The target is a ribonuclease HI family protein from Seleniivibrio, or possibly one domain of it. Enzymes of this family cut the RNA strand of RNA–DNA hybrids. The site is a patch of strands and neighboring loops, which an 83-residue minibinder meets with its first and fourth helices.

Target sequence: MPKIDIYTDGASRGNPGHAACGFAVYADGVEIYTGKKYLGQATNNFAEYTAVIEAAKNHIVRDVQELNFFLDSELVVKQMKGEYKVKHPNIIPLKQELDAVLAGKKVTFTHVPRAMNKTADRLANEAIDEALG

Starting binder: MSEEEEREARRLLLRLALLYVRIKRELRRRRGSSGASRRRLRRQARELRAFLREFERNEAVFFNPEFRREVREVLDRIEREFQ

Backbone model:
Amino acid sequence: MPKIDIYTDGASRGNPGHAACGFAVYADGVEIYTGKKYLGQATNNFAEYTAVIEAAKNHIVRDVQELNFFLDSELVVKQMKGEYKVKHPNIIPLKQELDAVLAGKKVTFTHVPRAMNKTADRLANEAIDEALG
Amino acid sequence: MSEEEEREARRLLLRLALLYVRIKRELRRRRGSSGASRRRLRRQARELRAFLREFERNEAVFFNPEFRREVREVLDRIEREFQ
């Protein structure tokens, strides 16, 4: 089974503002799939959580048991790893959904600089631009 | 549609994505520089055609537009490698 790496990003034009998520899936370093979704009005952290959830639900990786996620938000990475407690009422349900979607899998979360997350960032911003016409 | 059919459709989708990875790697190994490389690419093309016939018969694909879109995206990536 190849190594599956998933880069995700959430974007919001304001906090809250017009928000979207984007993700890119790599198998042994080759980009095999991308996704994006406009979210309407949401905060940046809401979009960041939704990006991981949408990526994990994607059929291409649904049955893959080992997933490696990469995000450019250090706070969100620490929350997903369980190092920081999630307290915001809008994020608690997303953390619960994320835990349910990833249940039983071997999952890593790694913080990367924004420059290493350009594809996911572009996709999220494209989703906003397309929604705003 | 049964859970078994959906699981089979997901298995086929992942196999297509992994075939794409193998094709892309073969093309990056200086395609056409050897007979062995051309033979490997012809084998991969036959494998792709066989996969497409199997996938078209899968009912999950016919009844679930999300699976069809996902297959199309991976196929588009494969097709771009031969442009």

The binder's first helix lies along the target's M1, P2, D28, V30, I32 and the loop from H59 to D63. Its fourth helix faces the strand from E31 to T34, along with N58 and H59. All structures and binding outcomes here come from prediction, and none is measured. Each trial mutates the incumbent, the best binder so far, beginning with the starting design.

The first trial changes R to S at position 10 and R to V at position 77. The binder's R10 rests against the target's H59, R62 and D63, forming a salt bridge with D63. Its R77 bridges to the target's E31 and hydrogen bonds to the backbone of E31 and I32. Is this variant predicted to bind more tightly than the incumbent? No, far more weakly. It has no reliable placement on the target. Both arginines pair with acids, so either loss could be responsible.

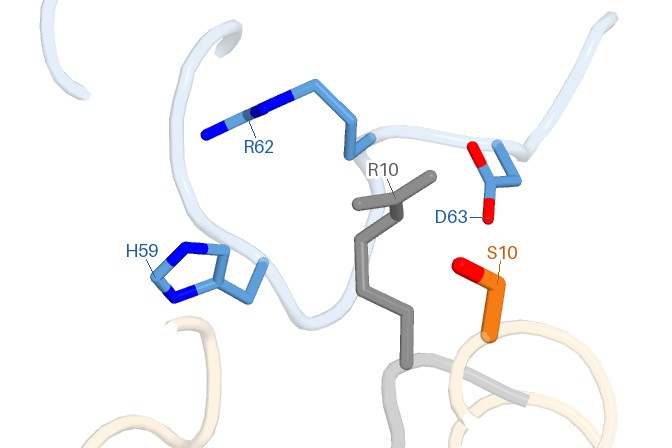
R to S at position 10 beside H59, R62 and D63, with the old side chain gray, the new one orange and target residues blue. Only one of the repeated predictions is pictured each time, with dashes for its possible hydrogen bonds; the description keeps to bonds found in a majority of the models.

Next come R to D at position 10 and R to Y at position 25. The binder's R10 pairs with the target's D63, while R25 holds D28 through a salt bridge and a backbone hydrogen bond. How should this variant rank against the incumbent in predicted binding? Far below it. Again no dependable complex emerges. Aspartate could repel D63 and tyrosine cannot form a salt bridge, but the two effects cannot be separated.

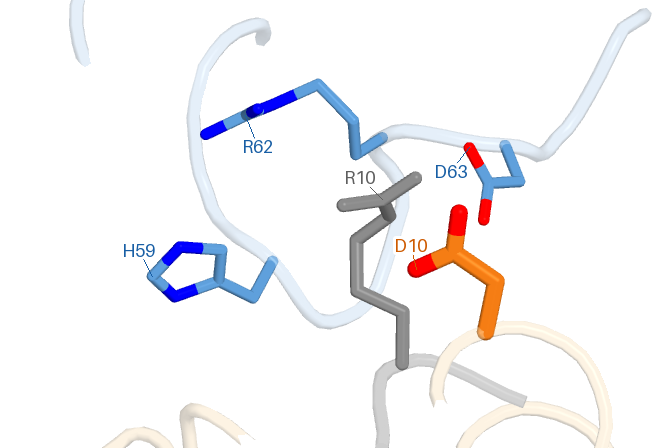
R to D at position 10, with the target's H59, R62 and D63.

Now take E to Q at position 73, in the fourth helix. The glutamate lies against the target's Y33 and hydrogen bonds to T34, including its backbone. Would this count as an affinity-maturing mutation? Yes, predicted affinity rises, and the variant becomes the incumbent. Glutamine keeps the same contacts, and the binder's E70 adds a hydrogen bond to the backbone of the target's H59. A neutral amide may pay less than a charged group for leaving water to meet the strand.

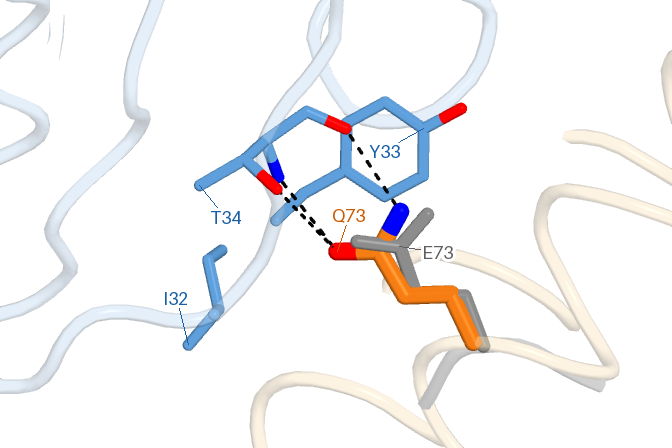
E to Q at position 73, with the target's I32, Y33 and T34.

The next trial makes a single mutation, R to E at position 10, where arginine pairs with the target's D63 but also sits near the like-charged R62. True or false: the variant is predicted to bind less well than the incumbent? True, and by a wide margin. No convincing bound arrangement remains, and this time position 10 alone is responsible. Together with the serine and aspartate variants, this suggests that arginine's reach and attraction to D63 outweigh any repulsion from R62.

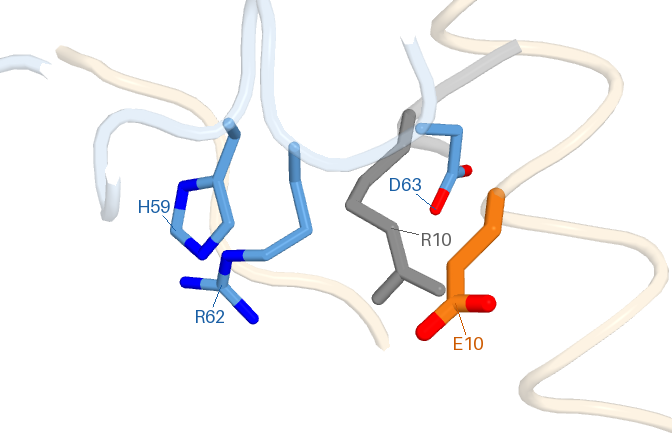
R to E at position 10, with the target's H59, R62 and D63.

Consider V to A at position 21 with E to I at position 70. The valine touches the target's V30, and the glutamate sits against Y33 and H59, hydrogen bonding to N58 and H59. Is this bad news for predicted binding? No, good news: it improves, and both mutations enter the incumbent.

Alanine still touches V30, while isoleucine nestles against Y33, H59 and I60. The binder's E66 picks up hydrogen bonds to the target's N58 and H59, though its L13 loses H59 and I60, and R10 fits less closely against D63. A greasy side chain plausibly suits the rings and hydrocarbon around position 70, but neither mutation can be credited alone.

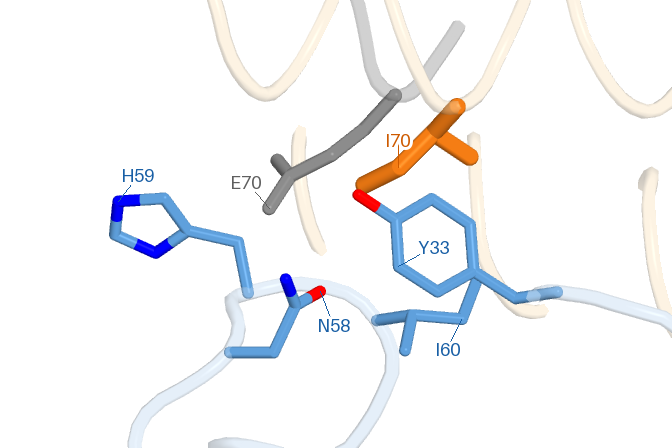
E to I at position 70, with the target's Y33, N58, H59 and I60.

Another trial pairs A to R at position 17 with I to V at position 70. The alanine faces the target's I32, and the isoleucine meets Y33, H59 and I60. Does the modelled binder hold on more tightly than the incumbent? No, much more weakly. Its position on the target becomes uncertain. Valine is only slightly smaller, so a long, charged arginine crowding I32 is the likelier cause, though it is not tested separately.

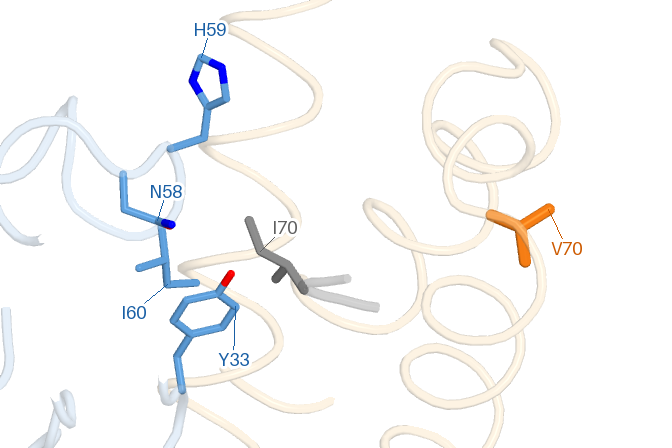
I to V at position 70, with the target's Y33, N58, H59 and I60.

In the first helix, take A to F at position 21 and K to E at position 24. Both original residues touch the target's V30. Where should this variant rank in predicted binding? Far below the incumbent. No trustworthy complex forms. Phenylalanine may overfill a space that accepts alanine or valine, and glutamate may be unwelcome near the target's acidic D28 and E31.

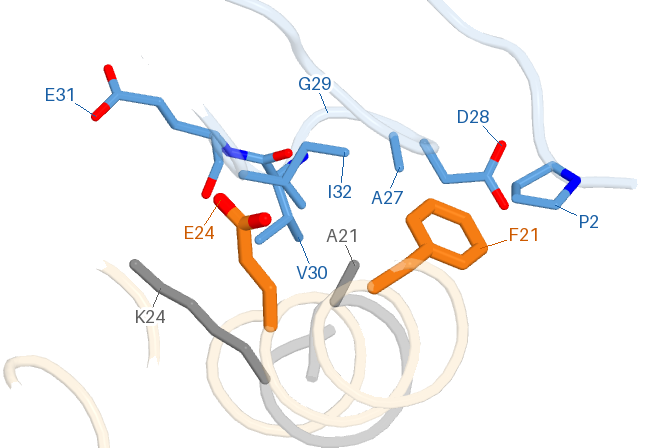
A to F at position 21 and K to E at position 24, with target residues including D28, V30 and E31.

Then come N to D at position 58 and R to D at position 69. The binder's own N58 lies in a loop with no lasting hold on the target, while R69 hydrogen bonds to the target's Y33. Would these mutations mature affinity? Yes, predicted affinity improves, and the incumbent takes both.

The binder's D58 still makes no consistent contact. Its D69 hydrogen bonds to Y33 and also lies against it, and Q73 firms up its hydrogen bonding to T34. The shorter side chain may fit the tyrosine better, although the loop mutation could contribute indirectly.

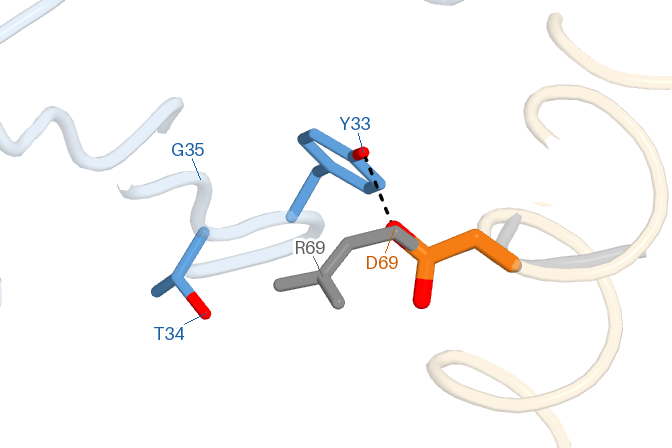
R to D at position 69, with the target's Y33, T34 and G35.

Now the mutations are Y to F at position 20 and I to N at position 70. The tyrosine leans on the target's V30, and the isoleucine on Y33, H59 and I60. True or false: predicted binding falls short of the incumbent's? True, far short. The variant finds no credible placement. Putting a polar amide on a largely hydrophobic patch seems more disruptive than removing a hydroxyl, but either may matter.

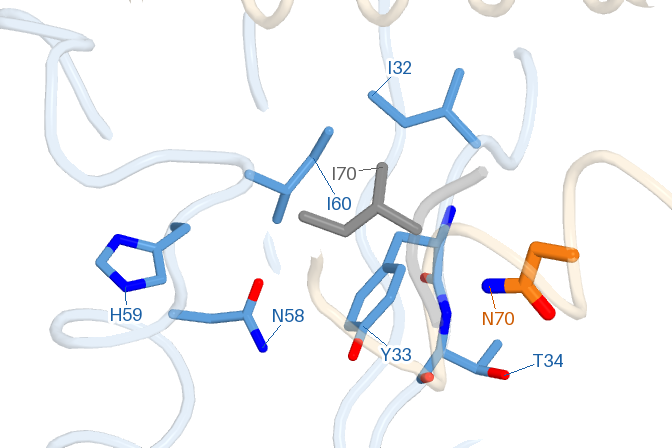
I to N at position 70, with target residues including Y33, H59 and I60.

I to A at position 70 comes alone, shortening the side chain that meets the target's Y33, H59 and I60. Is that bad news for binding? Yes, predicted binding suffers, though less than in the preceding trial. Alanine keeps Y33 and I60 but loses H59. The binder's L13 regains I60, while E66 loses its hold on the target's N58 and the H59 backbone. Isoleucine's bulk appears to help seat this helix against the loop.

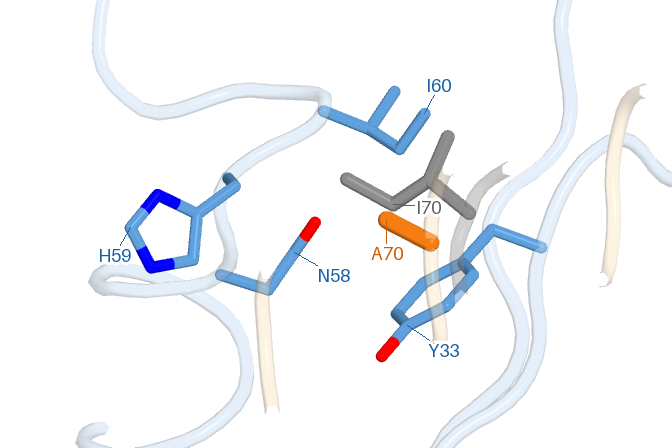
I to A at position 70, with the target's Y33, N58, H59 and I60.

Next is D to I at position 69, where aspartate both touches and hydrogen bonds to the target's Y33. Is binding predicted to be tighter? No, it is essentially unchanged, and the incumbent stays. Isoleucine lies against Y33 without the hydrogen bond, and the binder's E66 again lets go of the target's N58 and the H59 backbone. Hydrophobic contact may compensate, and position 69 evidently does not require a negative charge.

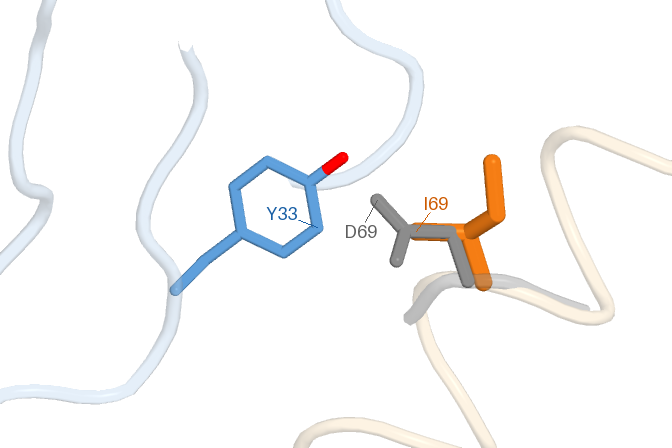
D to I at position 69, with the target's Y33.

Take E to K at position 6 together with D to G at position 69. The glutamate only grazes the target's H59, and the aspartate engages Y33. How should predicted binding rank against the incumbent's? Far below. Lysine finds no regular partner, and glycine hardly reaches Y33. Glycine offers no side chain to the ring and tends to loosen helices, which could explain the drop, though the charge reversal may share the blame.

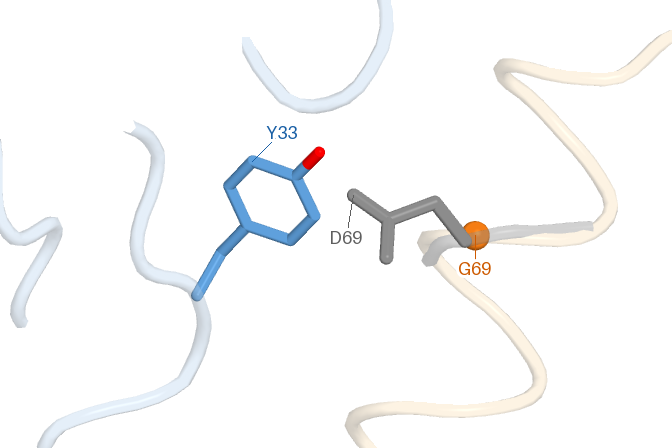
D to G at position 69, with the target's Y33.

The following trial combines I to E at position 70 with Q to Y at position 73. The isoleucine meets the target's Y33, H59 and I60, while the glutamine touches Y33 and hydrogen bonds to T34. Would this be affinity maturation? No, predicted affinity erodes sharply.

The binder moves, and neither new residue keeps a stable contact. Its L13 reaches I60 and its F62 reaches H59, but E66 loses the target's N58 and the H59 backbone. Earlier incumbents tolerate glutamate at position 70, so the bulky tyrosine, or the combination, is the more likely cause.

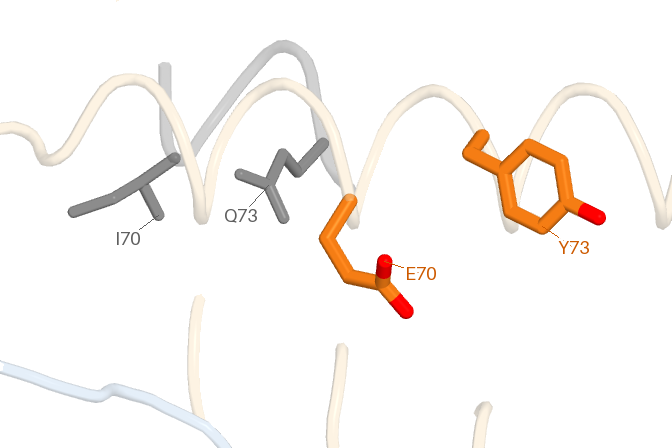
I to E at position 70 and Q to Y at position 73.

Back in the first helix come E to Q at position 6 and L to P at position 18. The glutamate brushes the target's H59, and the leucine rests on P2. True or false: this variant is expected to bind less well than the incumbent? True, much less well.

Glutamine has no persistent contact, and proline touches A27 as the binder settles differently. Its R7 meets D63, and R11 and L14 meet M1, but R10 loses H59, L14 loses V64 and K24 loses V30. Proline interrupts helical hydrogen bonding, making it the probable, though unproven, culprit.

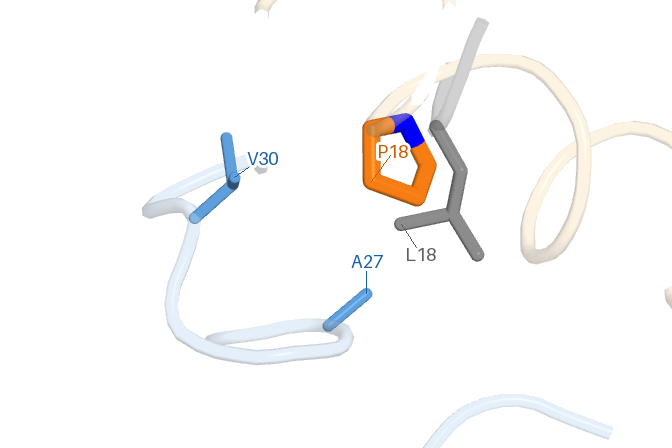
L to P at position 18, with the target's A27 and V30.

Now consider L to Y at position 14, where leucine touches the target's V64. Is this bad news for predicted binding? No, it is neutral news, and the incumbent keeps leucine. Tyrosine retains V64 and reaches I4, while the binder's R11 gains a salt bridge to D63. There seems to be room for a ring, but the added contacts bring no clear benefit.

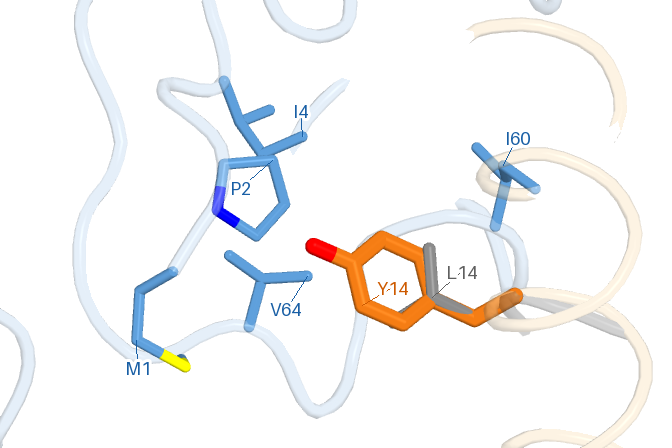
L to Y at position 14, with target residues including I4, I60 and V64.

In E to K at position 66, the outgoing glutamate lies against the target's N58 and H59, hydrogen bonding to N58 and the H59 backbone. Is the variant predicted to bind more tightly? No, far more weakly. Lysine keeps only the contact with H59. Those hydrogen bonds also vanish harmlessly with isoleucine at position 69, so their loss is probably not the whole explanation. A positive charge near the target's K57 may add repulsion.

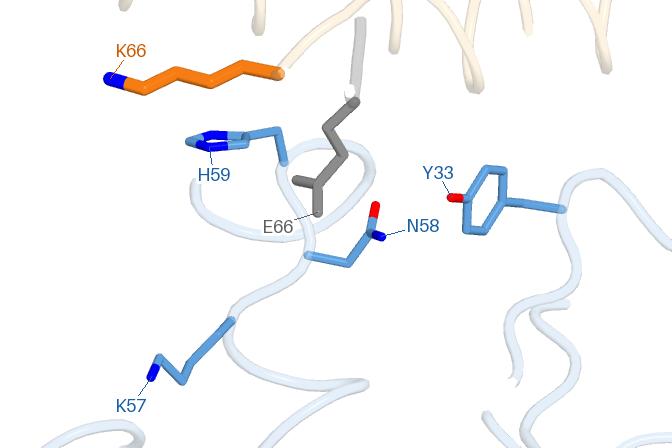
E to K at position 66, with the target's Y33, K57, N58 and H59.

Take L to A at position 14 with E to Q at position 66. The leucine contacts the target's V64, and the glutamate holds N58 and H59. Where does predicted binding rank against the incumbent's? Far below it.

Neither replacement stays in contact, and the binder is repositioned. Its E6 pairs with R62, R49 pairs with E31 and L13 meets I60, while F67 leaves H59 and D69 leaves Y33. Lost hydrophobic bulk, lost negative charge or both could be responsible.

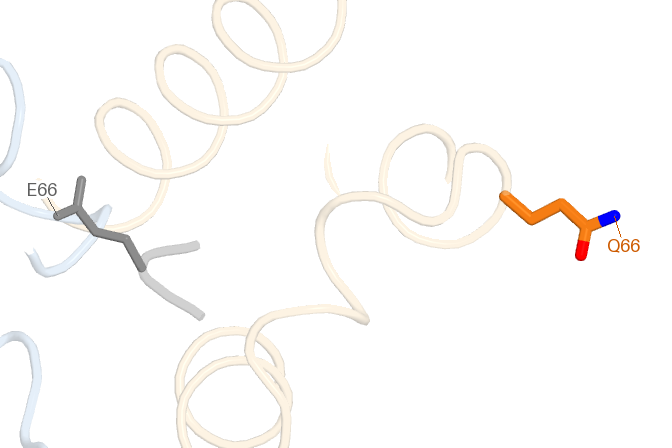
E to Q at position 66.

The best design overall is the incumbent, which carries V to A at position 21, N to D at position 58, R to D at position 69, E to I at position 70 and E to Q at position 73. Its predicted binding is far better than the starting design's, and its interface is modelled with confidence.

Final binder: MSEEEEREARRLLLRLALLYARIKRELRRRRGSSGASRRRLRRQARELRAFLREFERDEAVFFNPEFRDIVRQVLDRIEREFQ

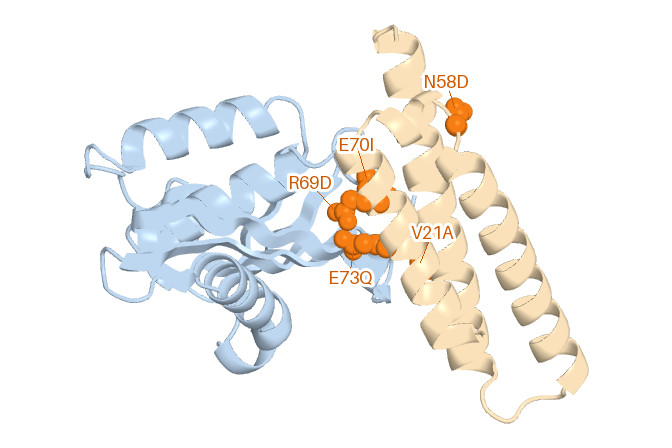
The final complex, with the target pale blue, the binder pale orange and side chains that differ from the start as orange spheres.

Along the binder's fourth helix, the predictions favor an acid at position 66 beside the target's N58 and H59, a bulky hydrophobe such as isoleucine at 70 against Y33, H59 and I60, and glutamine at 73 for T34. Aspartate and isoleucine both serve at 69 against Y33. In the first helix they favor arginine at 10 for the target's D63 and accept leucine or tyrosine at 14 over V64.

With less certainty, because the evidence comes from paired mutations, they favor small residues at 17 and 21 against the target's I32 and V30, and keeping K24, R25 and R77 near its acidic D28 and E31. The clearest things to avoid are an acid at 10, lysine at 66 and alanine at 70. Proline and glycine within the contacting helices also look risky.